# Antibody Fv mutations against a DUF3786 domain-containing protein

Target, a DUF3786 domain-containing protein from Eubacterium limosum: MDLADETPVSDAFVPFADQQEGLLRGTKFDHTAAQALRAFLTGRRPEQVKAALQKLDAAFVPSNADLCAVLPFLPCYPIALKIWFDDEEFPPEGKLLLSKSASHYLTIEDAVVAGEFILRELETAFVS

Starting VH and VL, with each chain numbered sequentially: VH: QVQLKESGPGLVAPSQSLSITCTVSGFSLTSYSVNWVRQPPGKGLEWLGMITKKGYTLYNSALKSRLSISKDNSKSQVFLKMNSLHTDDTARYYCARGRNSHYKYWGQGTTLTVSS VL: DIQMTQSPASLSASVGETVTITCRASGNVDGMVAWYQQKQGKSPQLLVYYADRLLDGVPSRFSGSGSGTQYSLKINSLQPEDFGSYYCQHTLNDPYTFGGGTKLEIK

Computed backbone of the complex, before any changes:
Amino acid sequence: MDLADETPVSDAFVPFADQQEGLLRGTKFDHTAAQALRAFLTGRRPEQVKAALQKLDAAFVPSNADLCAVLPFLPCYPIALKIWFDDEEFPPEGKLLLSKSASHYLTIEDAVVAGEFILRELETAFVS
Amino acid sequence: QVQLKESGPGLVAPSQSLSITCTVSGFSLTSYSVNWVRQPPGKGLEWLGMITKKGYTLYNSALKSRLSISKDNSKSQVFLKMNSLHTDDTARYYCARGRNSHYKYWGQGTTLTVSS
Amino acid sequence: DIQMTQSPASLSASVGETVTITCRASGNVDGMVAWYQQKQGKSPQLLVYYADRLLDGVPSRFSGSGSGTQYSLKINSLQPEDFGSYYCQHTLNDPYTFGGGTKLEIK
């Protein structure tokens, strides 16, 4: 992803709720992932979070978020992480998004397991 | 305090180009994005595009071929350029500060009239 | 591209009434919705961010709600100063489009 650094994120990434048959399970995961990200991001410095994402081989792309990282999970099913860091006026926010094409190859349960794995890997990379 | 102010030519002929400057104060362009929004008379708001704190641009897809956004961080200025103007481009043009997904701070806007 | 369909386009109501303005996104925006008020001749002003977070200083009679593709702004006990236009905007994925607006007129 070196040559794609700073490339705008396409509309290829969507909430887990948008996966086929994902309305209930995907919506629940979108909510719990956002809660986990808010907790993870609270009080943490942007440069340390970026370094953790770099350990996970993130490609960083532009968006309205402070960081938008495209993470390889499997070669064909990247996951996007959008991060808005806290500032003096607004709390932090995070969104974990899945490639639109994932529904062709993954069940919603497989997608959620992948998302949970990425969140755990982020925590591990940050503390190591 | 955070302020944004747009300045532009006011009146332009069709087929010519527009250049509007957003001058900001109270924050650094290296810490926040700036968004451009327009509003034709009597109509709603239309997002035109943005420039990120690192200088990358995102554009409204319908206008992308005619828009260019740039900035000069040291002068605290953001520039909107639009080519091949039509009378339909008559609108009030705003710049707004974004770092998050929402715009708390807006300029007062500047009116562009495109008349044949 | 995600479009925001805002309704109604115009609305008349009396002081003291409660009104609701809605936006439907053509795709899931996962709570990344902002609401703006624009009074005649003025710039837009942020009211609500992240679908349901009220900006400090905005009267508590305003509230936002919604999830997925459906979002609402509710104004309880309308006051004369609430007339004007209202716009929603989504901000999950670009382009960050606005709804068509609702003109609120006080009878």

All structures and effects on binding were computed, not measured.

Round 1. VH S101Y/VL D30F replaced a serine that grazed target N64 and W84, and an aspartate that formed a salt bridge with target K95 near the like-charged target D30. The pair ranked worse and was dropped. VH Y101 met target W84 and hydrogen-bonded to E93, while VL F30 lay against target P15, D30, K95 and L97. Losing the salt bridge may have outweighed the added packing, though neither mutation was tested alone.

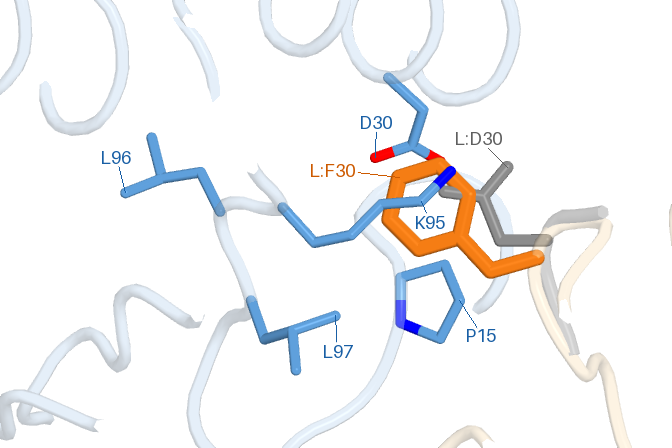
VL D30F near target P15, D30, K95 and L97, with the old side chain gray, the new one orange and target residues blue. These views use one predicted model apiece and draw its polar contacts as dashes; the description keeps to bonds found in a majority of the models.

Round 2. VL L92V/N93S altered two neighbours in CDR-L3. VL L92 had rested on target P15, K95 and L97, and VL N93 had hydrogen-bonded to target K82 and the F13 backbone. The variant heavily underperformed in silico and was discarded. It gave no reliable bound structure, so contacts could not explain the drop.

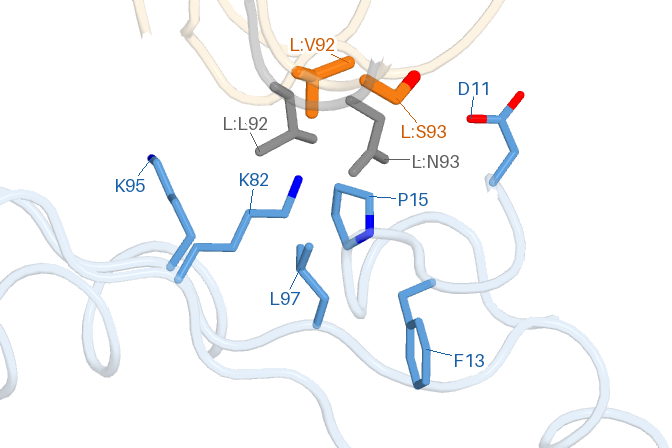
VL L92V/N93S laid onto the earlier design's pose, with target F13, P15, K82, K95 and L97.

Round 3. VL D30W changed only the aspartate paired with target K95. The modelled interaction became much weaker, leaving the starting design as the running best. Tryptophan touched target P15, D30, K95 and L97 but kept neither the salt bridge nor the backbone hydrogen bond to K95. A large aromatic surface was apparently a poor substitute for those polar contacts.

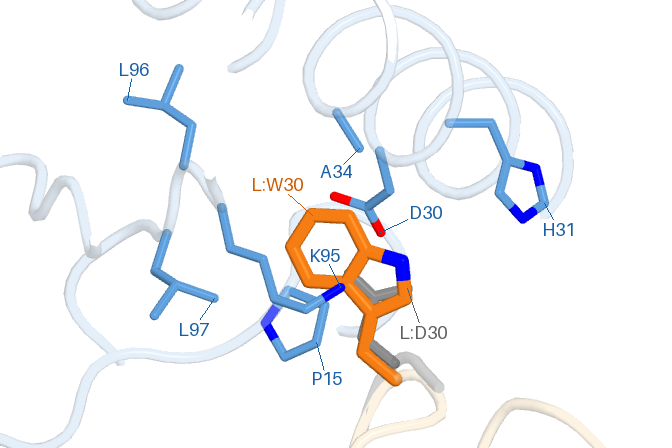
VL D30W with target P15, D30, K95 and L97.

Round 4. VH K104H replaced a CDR-H3 lysine that formed a salt bridge with target E89 and leaned on F90. The mutation was expected to enhance affinity and entered the running best. Histidine kept the target F90 contact and lost the salt bridge, so the contacts alone did not explain the gain. Its ring may have suited the neighbouring phenylalanine better than a charged chain did.

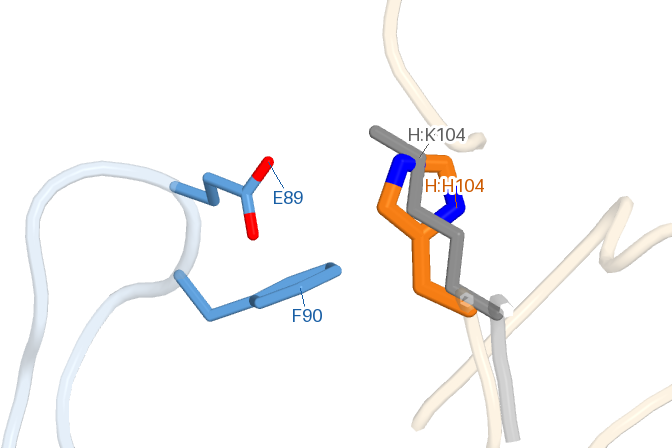
VH K104H with target E89 and F90.

Round 5. VH R99S removed a CDR-H3 arginine that paired with target D66. The ranking hardly moved, and the mutation was not kept. Serine hydrogen-bonded to target D87 and E89 and touched F90, while VH N100 reached target W84 and the P91 backbone. These contacts plausibly offset the lost salt bridge.

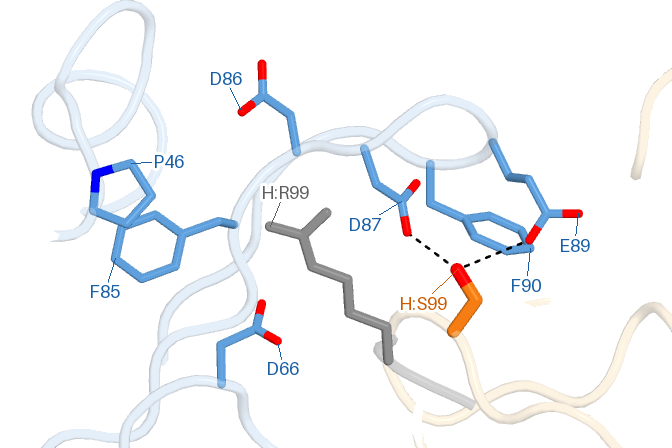
VH R99S with target D66, D87, E89 and F90.

Round 6. VL N28T/R53E changed a CDR-L1 asparagine that touched target P15 and hydrogen-bonded to D18, and a CDR-L2 arginine that sat near target R38 and paired with E93. The pair was predicted to diminish binding sharply and was set aside. VL T28 still bonded to target D18, and VL E53 formed a salt bridge with target R38. However, the pose shifted and VH R99 lost its bridge to target D66. The rearrangement may have cost more than the new charge pair returned, but the two mutations' effects could not be separated.

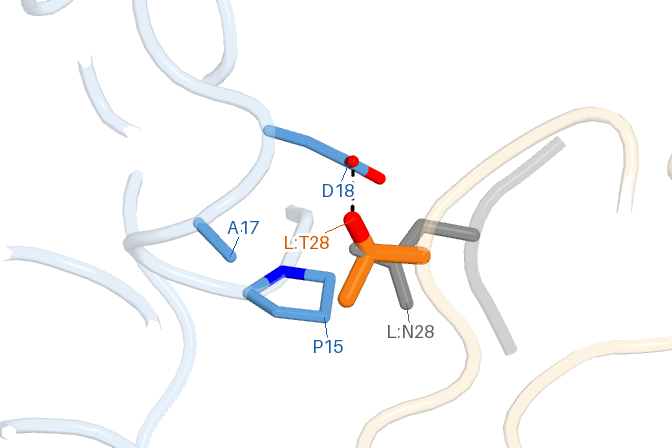
VL N28T with target P15, A17 and D18.

Round 7. VL L92M exchanged the leucine that sat against target P15, K95 and L97 and whose backbone bonded to K82. It ranked far worse than the running best and was dropped. Of those contacts, methionine retained only target P15. The patch probably needed leucine's branched shape as well as its hydrophobicity.

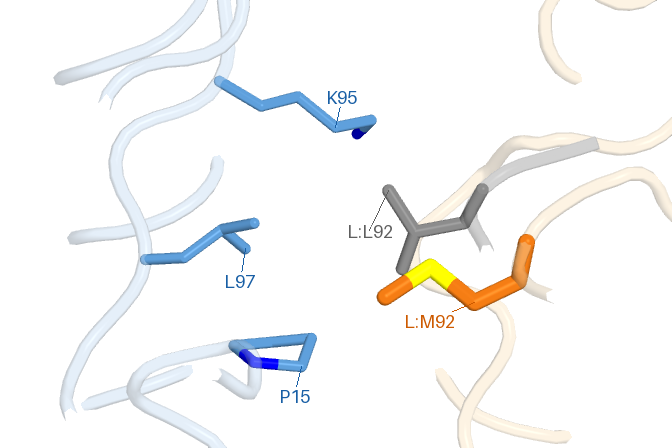
VL L92M with target P15, K95 and L97.

Round 8. VH T52V/VL D30R replaced a CDR-H2 threonine in marginal contact with target S63 and reversed the charge facing target K95. The modelled interaction weakened greatly, and neither mutation was kept. In a shifted pose, VH V52 touched target N64, while VL R30 paired with target D30 and lost contact with K95. This suggested that the lysine was the more valuable partner, although the VH mutation may also have contributed.

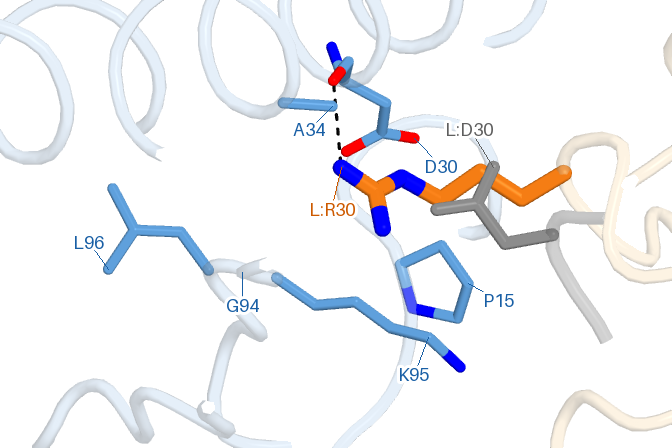
VL D30R with target P15, D30 and K95.

Round 9. VL M32Q put an amide in place of the CDR-L1 methionine lying against target W84 and K95. It was expected to reduce affinity substantially, so the running best stood. Glutamine kept target K95 but lost W84, and VH R99 lost its salt bridge to target D66. Though similar in length, the polar side chain was likely a poorer partner for the tryptophan ring.

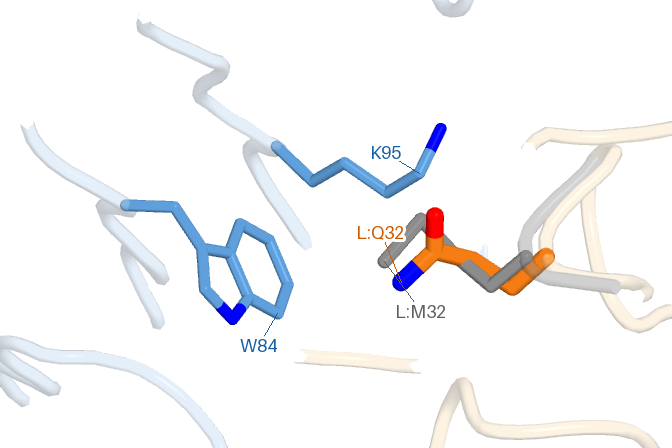
VL M32Q with target W84 and K95.

Round 10. VH H102F/VL D30I changed a CDR-H3 histidine resting on target F90 and the aspartate paired with target K95. The combination underperformed in silico and was discarded. VH F102 still met target F90, and VL I30 kept the backbone hydrogen bond to target K95 without the salt bridge. Every replacement of VL D30 so far had lost that bridge, making it a likely cause, though VH H102F was not tested separately.

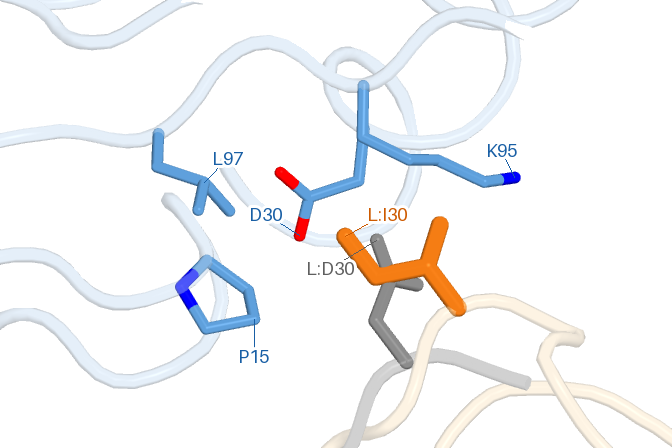
VL D30I with target P15, D30, K95 and L97.

Round 11. VH Y32A/VL N93S shortened a CDR-H1 tyrosine that brushed target D87 and the asparagine bonded to target F13 and K82. Predicted binding was essentially unchanged, and the pair was not carried forward. VH A32 made no consistent contact, and VL S93 only grazed target K82. The asparagine's hydrogen bonds therefore seemed dispensable, which pointed to VL L92V as the likelier problem in round 2.

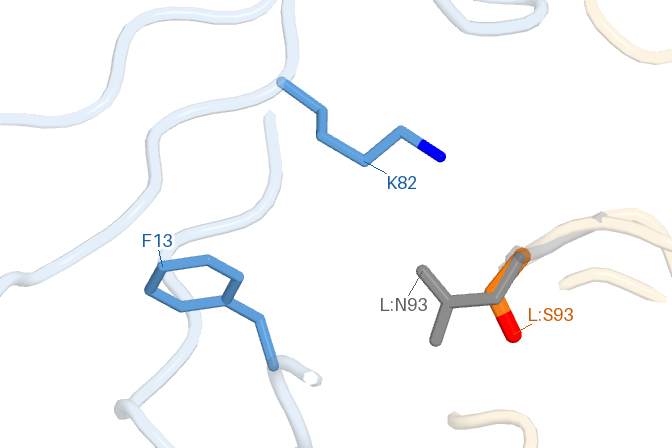
VL N93S with target F13 and K82.

Round 12. VH Y56S removed a CDR-H2 aromatic ring that lay against target P62. The modelled interaction became stronger, and this variant became the running best. Serine kept the target P62 contact and hydrogen-bonded to target E6, as did VH T52, while VH Y32 gained a bond to target D87. The smaller side chain may have let the glutamate approach both CDR-H2 hydroxyls.

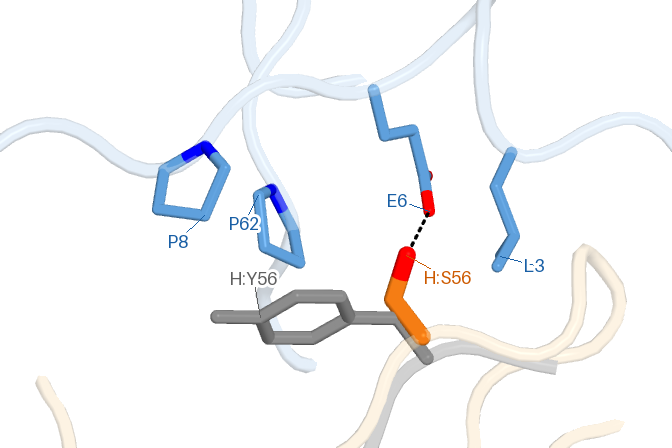
VH Y56S with target L3, E6, P8 and P62.

Round 13. VH R99S/N100G trimmed the arginine paired with target D66 and the adjacent asparagine, which touched target F90. Together they were predicted to boost binding, and both joined the running best. VH S99 now met target F90, while VH G100 only skimmed target N64 and W84. New packing appeared between VH K53 and target D66, VL L46 and target F90, and VL Y49 and target P91. A less bulky, more flexible loop may have let the surfaces settle closer. VH R99S had been neutral on an earlier background, which hinted at a role for the glycine or the combination, but VH N100G was never tested alone.

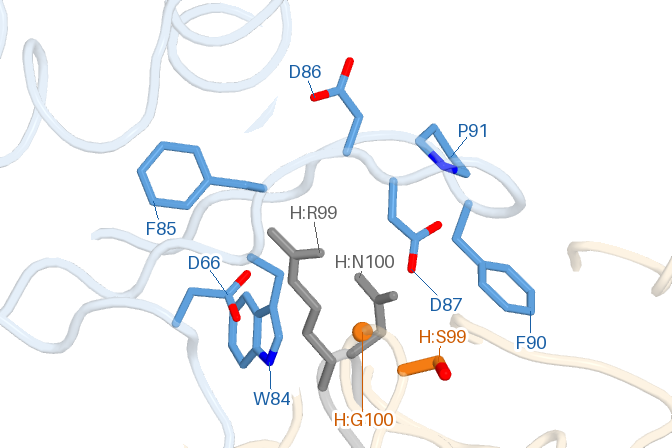
VH R99S/N100G with target D66, W84, F90 and P91.

Round 14. VH G55L added a side chain to a CDR-H2 glycine that lay just within reach of target L3. It ranked about level with the running best and was not adopted. Leucine found no stable partner on the target, suggesting that this position contributed little to the interface.

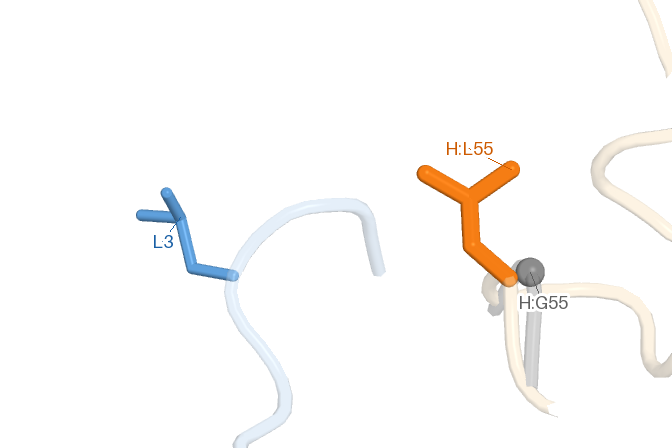
VH G55L with target L3.

The overall best design came from round 13 and carried VH Y56S/R99S/N100G/K104H, with VL unchanged. It ranked far better than the start, and its interface was predicted with confidence.

Final VH and VL: VH: QVQLKESGPGLVAPSQSLSITCTVSGFSLTSYSVNWVRQPPGKGLEWLGMITKKGSTLYNSALKSRLSISKDNSKSQVFLKMNSLHTDDTARYYCARGSGSHYHYWGQGTTLTVSS VL: DIQMTQSPASLSASVGETVTITCRASGNVDGMVAWYQQKQGKSPQLLVYYADRLLDGVPSRFSGSGSGTQYSLKINSLQPEDFGSYYCQHTLNDPYTFGGGTKLEIK

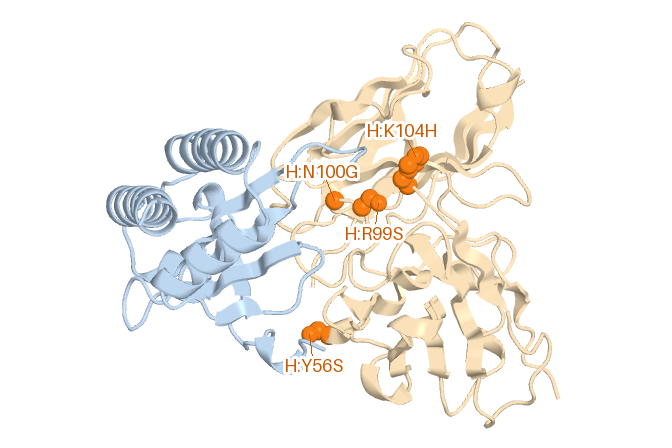
The final complex, with the target pale blue, the binder pale orange and side chains that differ from the start as orange spheres.

Against this target, the predictions favored keeping three VL residues around target K95: aspartate at VL 30 for the salt bridge, methionine at VL 32 against target W84, and leucine at VL 92 against target P15 and L97. In VH they favored serine at 56, which shared target E6 with VH T52, and a compact serine and glycine at 99 and 100. Histidine was preferred to lysine at VH 104, beside target F90. In the best model, VH S99 and H102 and VL L46, Y49 and L55 also surrounded that ring, while VH K53 and R97 supplied positive charges for target D66 and E89.

The predictions argued against aromatic, aliphatic or positive replacements at VL 30, glutamine at VL 32, and methionine or probably valine at VL 92. They also gave reason for caution about reversing a charge to relieve an apparent repulsion, since both variants containing such a change shifted the pose and ranked far worse.